Designing a Minibinder for a Reichenbachiella Response Regulator

The target is a response regulator from Reichenbachiella sp., possibly a single domain of it: MNQIDHVLLVDDDVPTNFIHEVILKKTNRFKQIGSVLSATEALDYLQVSRPNLIFLDINMPALSGWDFIDQFRSLPLEQKENIVIIMLSTSMDPKDRQRAQICSEIQEFVSKPISVEKVEDILVSHF

The starting binder has 74 residues: DEDEDLDVDELEEEYREALENTDNPDDQEYLKAAWKIFREYYEEMRREAGYNPEEARRLYRAFKELIRRYARKR

The predicted pose of the binder on its target:
């Protein structure tokens, strides 16, 4: 039914990226799972690849998930089109949630770690 | 390092200590969820005929590092 070709994990925490990779693999909904450790690497990734879905951590050193969003906005439309961005945090800080709600680039604000059930819900809702 | 790599009983002890030392409820819930994922995936891998030792070591190391981060935070 729903075939998602490509998901990108963006989180500076290596263990979290691996745990999420395990979860995404268990869904059997993704042909390709990429992971990067920084906002800069994520932007570089978008120069050569078109993921359909990005899981984006807020709190990263140097450039935050919010800094990524600001730079993502500046990308050519063809590099941004049809990408679902889900923002992740361990904390459900109301300020971050409210900021995500008014940001058109972000489709949901979700707590870490993501679950198989939550991934399936995201796919139904946004794909 | 890989010969010590899959002592899950030792890892569980480390996890429980980290959980006891974690005061932040959000961090507690994250650690609990991560442990559940590790255990479920580890048990699944043990039952499969195509056991992948490289992936098992990666999972073990990832979770061990996560535990150590919480131990350092206190």
């Amino acid at each position: 039914m729903n075939q998602i070709d490509h998901v990108l994990l963006v989180d500076d925490d290596v263990p979290t990226n691996f745990i999420h990779e395990v979860i995404l693999k268990k869904t059997n909904r993704f042909k390709q799972i990429g992971s990067v450790l920084s906002a800069t690497e994520a932007l570089d990734y978008l120069q050569v690849s078109r993921p359909n879905l990005i899981f984006l951590d807020i709190n990263m050193p140097a450039l935050s998930g919010w800094d990524f969003i600001d730079q993502f906005r500046s990308l050519p439309l063809e590099q941004k089109e049809n990408i679902v961005i889900i923002m992740l945090s361990t904390s459900m800080d109301p300020k971050d949630r409210q900021r995500a709600q008014i940001c058109s680039e972000i489709q949901e604000f979700v707590s870490k770690p993501i679950s198989v059930e939550k991934v399936e819900d995201i796919l139904v809702s946004h794909f | 390092d890989e010969d010590e790599d899959l002592d899950v009983d030792e890892l569980e002890e480390e996890y429980r200590e980290a959980l006891e030392n974690t005061d932040n409820p959000d961090d507690q819930e994250y650690l609990k969820a991560a442990w559940k994922i590790f255990r479920e995936y580890y048990e699944e891998m043990r039952r499969e005929a195509g056991y992948n030792p490289e992936e098992a070591r990666r999972l073990y190391r990832a979770f061990k590092e996560l535990i150590r981060r919480y131990a350092r935070k206190r």

The target site combines a helical surface, including Pro15, Phe18, Val22, Ile23 and Lys26, with loops carrying Asp13, Thr90 to Met92, Lys112 and Pro113. The binder meets it with its second and third helices. All structures and outcomes here are computed, and no affinity is measured. Each variant is built on and compared with the reference, the best design so far.

Variant 1. Arg58Leu + Leu59Lys + Glu65Leu alters the binder's third helix, where Arg58 and Leu59 rest on target Phe18 and Glu65 on target Pro15. Predicted affinity decreases relative to the starting design. No reliable bound arrangement emerges. Placing a lysine charge against the aromatic ring may be costly, but the edits cannot be judged separately.

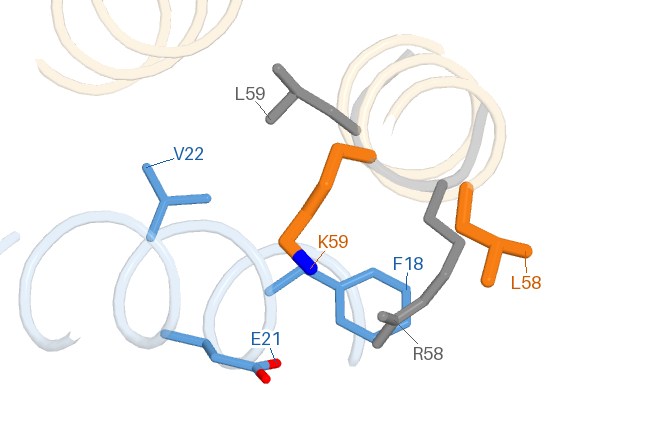
Leu59Lys and Arg58Leu near target Phe18, Glu21 and Val22, with old side chains gray, new ones orange and target residues blue. Here and below, any dashes link polar atoms that lie close in one sampled model; some don't hold up in repeat predictions, and the text doesn't count them.

Variant 2. Glu65Ala shortens a binder side chain that lies against target Pro15. The variant's modelled affinity seems the same as that of the reference. Alanine only grazes the proline, which suggests that the glutamate's contact contributes little. The edit is not kept.

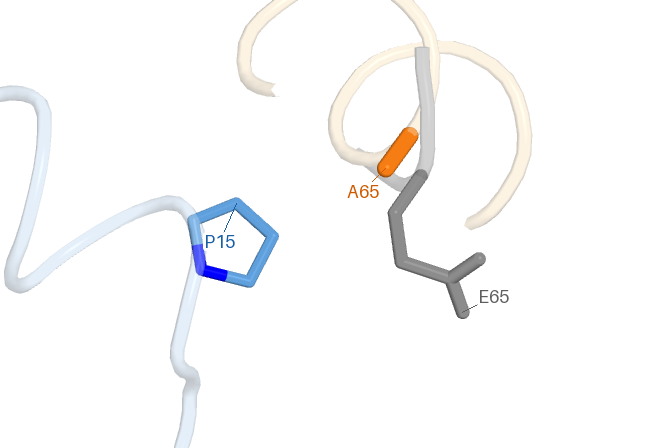
Glu65Ala beside target Pro15.

Variant 3. Tyr41Asn replaces a ring on the binder's second helix that packs against target Val22. Predicted binding improves, and this variant becomes the reference. Asparagine retains the Val22 contact and forms a hydrogen bond with target Lys26. Binder Met45 now reaches Val22, and binder Glu55 reaches target Phe18. The small amide probably suits this border between nonpolar and charged surface, and may let the helices settle closer.

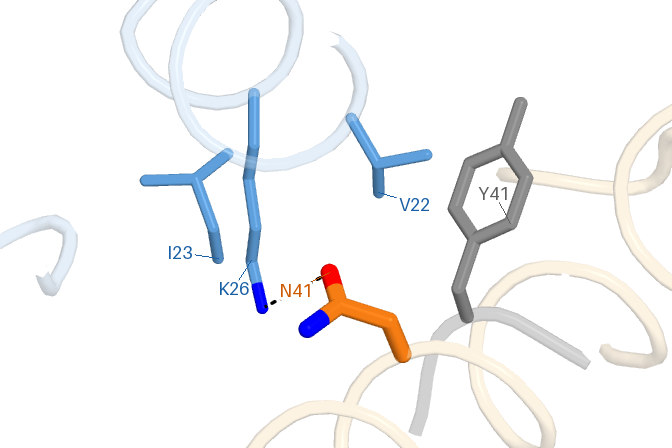
Tyr41Asn with target Val22, Ile23 and Lys26.

Variant 4. Glu55Arg reverses the charge of a binder residue that lies on target Phe18 and forms a salt bridge with target Lys25. The variant is expected to bind about as strongly as the reference. Arginine stays on Phe18 and pairs with target Glu21, but sits near the like charge of Lys25. One salt bridge apparently substitutes for another, and Glu55 remains.

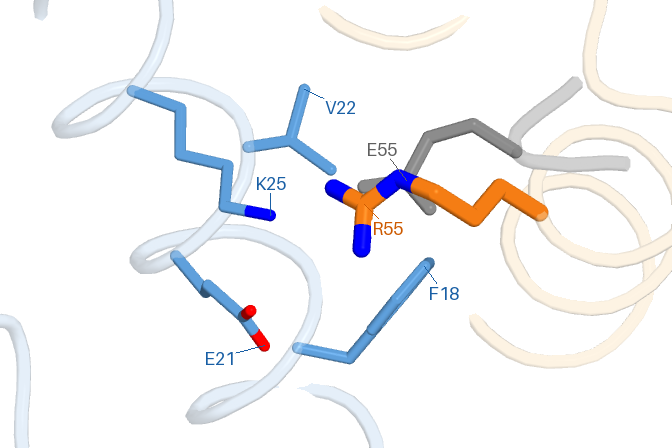
Glu55Arg among target Phe18, Glu21, Val22 and Lys25.

Variant 5. Asp26Ala removes a carboxylate from the binder where it meets target Ser91. The affinity prediction shows no real departure from the reference. Alanine also packs against Ser91, so a small side chain seems sufficient here even without a charge. Asp26 is retained.

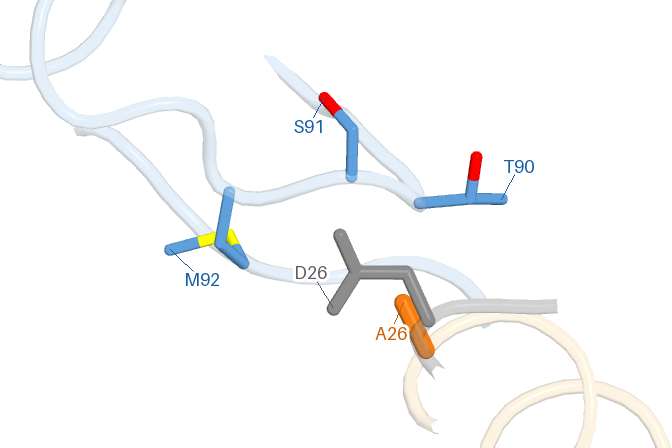
Asp26Ala near target Thr90, Ser91 and Met92.

Variant 6. Ala33Gly deletes a binder methyl group that presses on target Pro113. Computed affinity increases, and the edit joins Tyr41Asn in the reference. Glycine makes only faint contact with the proline, so the contacts do not explain the gain. Glycine usually destabilizes a helix, but here it may allow a closer approach to the target loop.

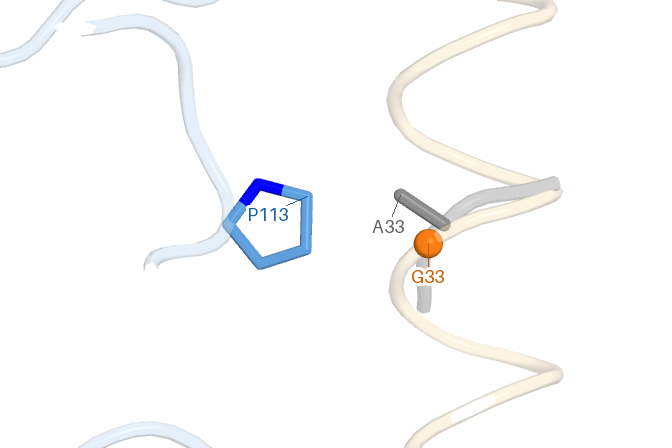
Ala33Gly beside target Pro113.

Variant 7. Ile37Tyr + Glu40Gln + Met45Trp changes the binder's second helix. Ile37 nestles among target Ile19, Ile23 and Pro113, Glu40 brushes target Lys26, and Met45 rests on target Val22. Predicted affinity is far lower than that of the reference, and the model finds no convincing placement for the binder. The large aromatic rings may crowd surfaces suited to aliphatic side chains, although no single edit can be blamed.

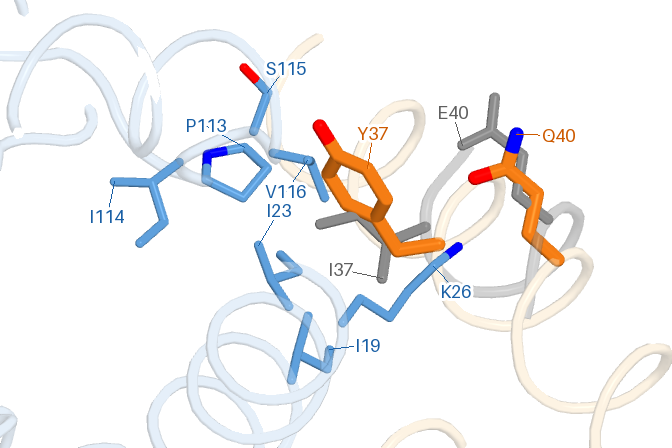
Ile37Tyr and Glu40Gln with target Ile19, Ile23, Lys26 and Pro113 to Val116.

Variant 8. Ile37Val trims one carbon from the binder residue contacting target Ile19, Ile23 and Pro113. Binding is impaired in the model, so Ile37 stays. Valine still touches both isoleucines but no longer reaches Pro113. The full length of isoleucine seems necessary to span the gap between the target's helix and loop.

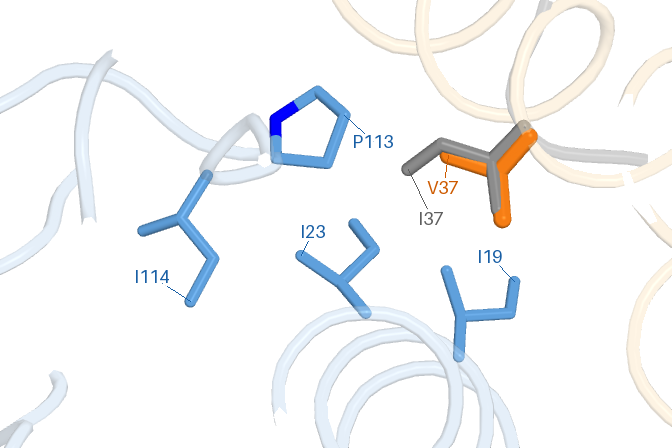
Ile37Val among target Ile19, Ile23, Pro113 and Ile114.

Variant 9. Leu66Arg introduces a charge where the binder's leucine lightly touches target Pro15, Thr16 and Ile19. The variant is predicted to bind much less strongly and is discarded. It has no dependable docked structure. A long, charged side chain is probably hard to accommodate against this mostly nonpolar surface, showing that a residue with light contacts can still be sensitive to replacement.

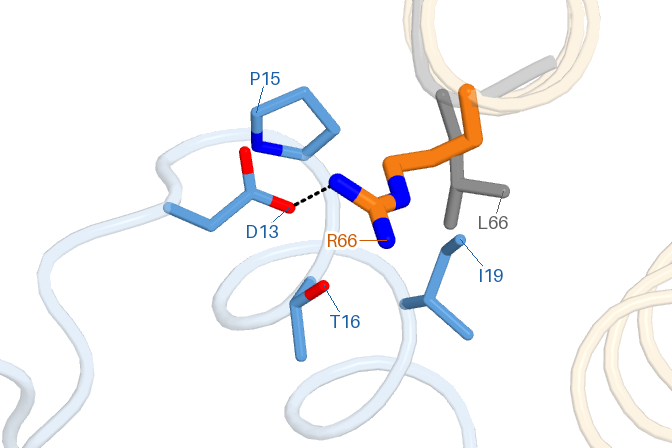
Leu66Arg near target Asp13, Pro15, Thr16 and Ile19.

Variant 10. Asp26Gln + Ile37Val + Arg69Met combines edits across the interface. In the reference, binder Asp26 touches target Ser91 and hydrogen bonds to the backbone of target Met92, Ile37 contacts target Ile19, Ile23 and Pro113, and Arg69 forms a salt bridge with target Asp13. The computed result is a steep decline in affinity. Gln26 lies against Thr90 and Ser91 without the hydrogen bond, Val37 again misses Pro113, and Met69 touches Asp13 but cannot pair with its charge. The loss exceeds that from Ile37Val alone, so one or both of the other edits probably add to it. None is kept.

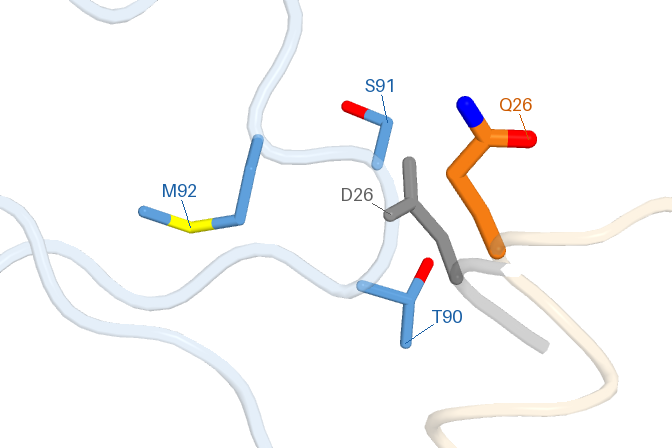
Asp26Gln near target Thr90, Ser91 and Met92.

Variant 11. Tyr30Phe removes the hydroxyl from a binder ring that hydrogen bonds to target Thr16 and packs against target Thr90, Lys112 and Pro113. Predicted affinity increases, and the edit is carried forward. Phenylalanine keeps the packing without the hydrogen bond. Elsewhere, binder Leu66 settles onto target Pro15, while binder Glu44 loses its salt bridge with target Lys26. The ring appears to be what matters, and the hydroxyl's bond may not have repaid the cost of shedding water.

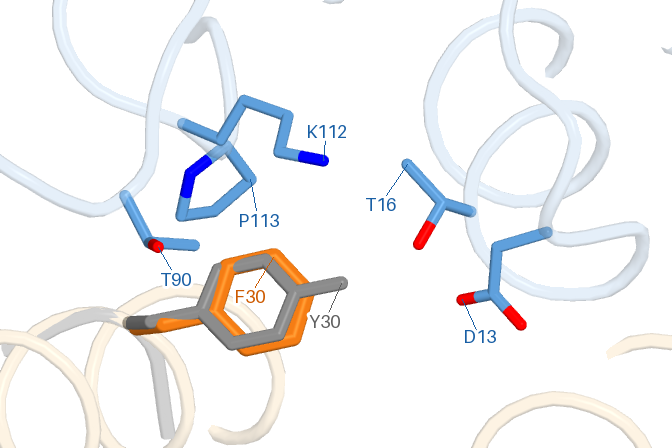
Tyr30Phe with target Asp13, Thr16, Thr90, Lys112 and Pro113.

Variant 12. Glu29Arg + Glu55Arg + Ala62Tyr makes two charge reversals and adds a ring. Binder Glu29 has no lasting target contact, Glu55 engages target Phe18 and Lys25, and Ala62 sits on target Pro15. Modelled affinity appears about the same, and the reference stands. Arg29 finds no steady partner, while Arg55 loses the Phe18 contact and lies near the like charge of Lys25. Tyr62 spreads over target Val14, Pro15 and Phe18, and the bridge from binder Glu44 to target Lys26 returns. These changes may offset one another, or each may matter little.

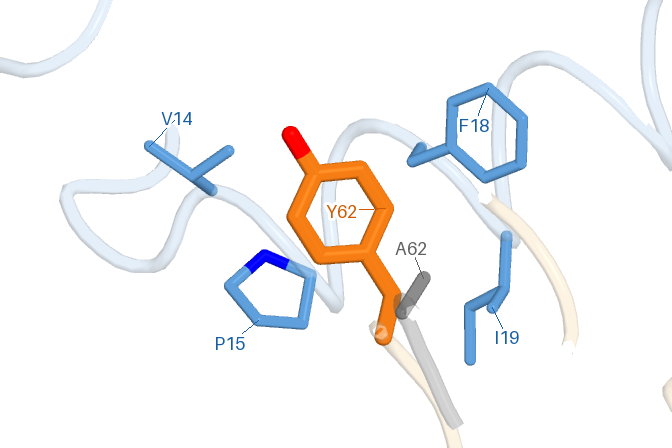
Ala62Tyr with target Val14, Pro15, Phe18 and Ile19.

Variant 13. Ala34Gly removes a binder methyl group that skims target Ile19 and Pro113. Predicted binding is impaired, so Ala34 stays. Glycine loses touch with Ile19, and the return of the bridge from binder Glu44 to target Lys26 does not compensate. The methyl may fill a useful space, or a second glycine directly after Gly33 may loosen the helix.

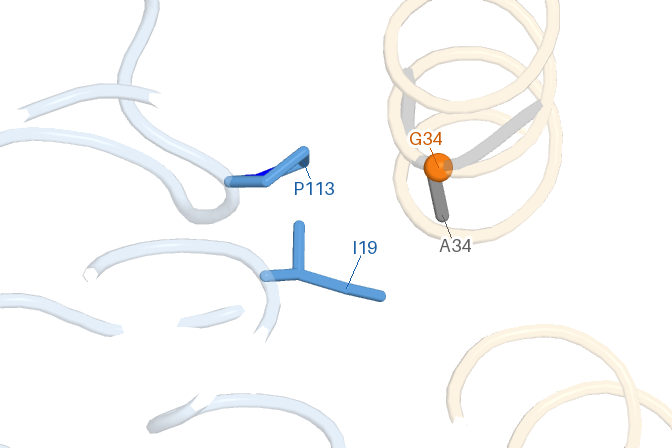
Ala34Gly near target Ile19 and Pro113.

Variant 14. Glu55Arg is tried on the reference that now carries Gly33 and Phe30, where the binder's glutamate still contacts target Phe18 and pairs with target Lys25. The variant is expected to bind about as strongly, and is not adopted. As before, arginine rests on Phe18 and pairs with target Glu21 while close to Lys25. Binder Glu44 also regains target Lys26. With opposite charges side by side, this part of the target seems to accept either charge.

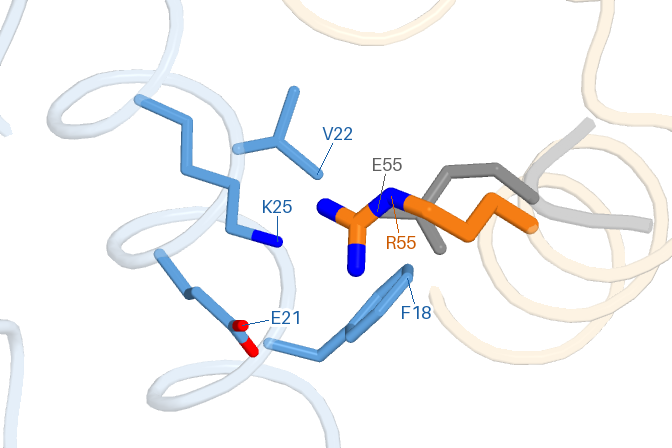
Glu55Arg with target Phe18, Glu21, Val22 and Lys25.

Variant 15. Asp1Ser + Tyr51Glu + Glu55Arg edits two binder residues with no steady target contact, along with the glutamate that meets target Phe18 and Lys25. The affinity prediction is an improvement over the reference, and all three edits are kept. Ser1 and Glu51 also lack steady contacts. Arg55 pairs with target Glu21 and packs against both Phe18 and Lys25, despite the lysine's like charge. Since Glu55Arg alone makes little difference, the other edits may act indirectly, but the contacts do not reveal the source of the gain.

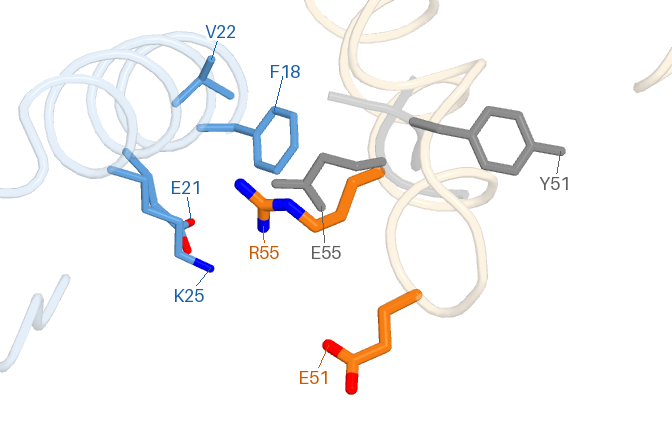
Glu55Arg and Tyr51Glu, shown with target Phe18, Glu21, Val22 and Lys25.

Variant 16. Ala62Tyr, on its own, enlarges the binder residue resting on target Pro15. Predicted affinity is essentially maintained, and Ala62 remains. Tyrosine again covers target Val14, Pro15 and Phe18. There is evidently room for a ring, but the extra contact seems to bring no net benefit.

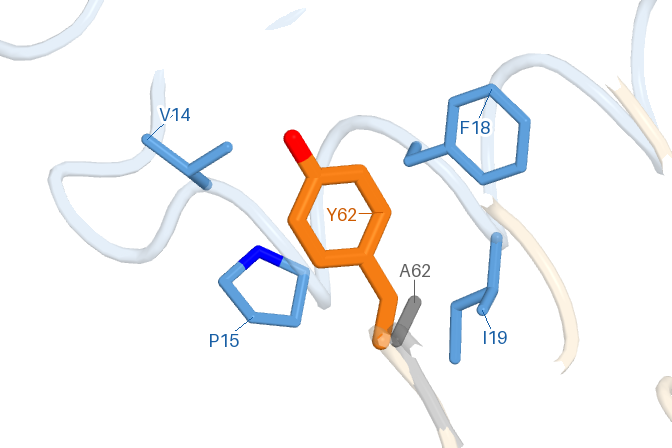
Ala62Tyr beside target Val14, Pro15, Phe18 and Ile19.

The best design overall is variant 15, carrying Asp1Ser + Tyr30Phe + Ala33Gly + Tyr41Asn + Tyr51Glu + Glu55Arg. Its interface is modelled with confidence, and it is predicted to bind far better than the starting design.

Its sequence is: SEDEDLDVDELEEEYREALENTDNPDDQEFLKGAWKIFRENYEEMRREAGENPERARRLYRAFKELIRRYARKR

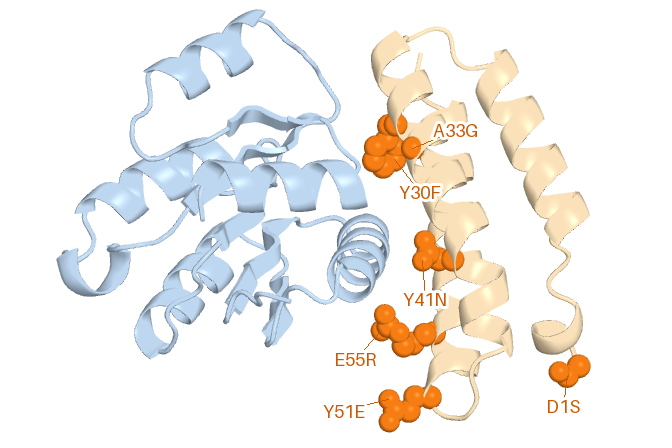
The final complex, with the target pale blue, the binder pale orange and side chains that differ from the start as orange spheres.

Against this target, the predictions favor closely fitted nonpolar side chains bordered by polar ones. On the binder's second helix, they favor phenylalanine at 30 against target Thr90, Lys112 and Pro113, and isoleucine at 37 spanning target Ile19, Ile23 and Pro113. Between these, glycine is preferred at 33 and alanine at 34. Asparagine at 41 suits target Val22 and Lys26, with Met45 alongside. On the third helix, leucine at 66 suits target Pro15 and Ile19. Binder Arg58 and Leu59 cover target Phe18, and binder Arg69 pairs with target Asp13. These are sensible to retain, although they were changed only in combinations.

The predictions are more tolerant elsewhere in the binder, accepting aspartate or alanine at 26, either charge at 55, alanine or tyrosine at 62, and glutamate or alanine at 65. They disfavor shortening Ile37, placing arginine at 66, adding a second glycine at 34 and, less certainly, putting bulky aromatics at 37 and 45 together.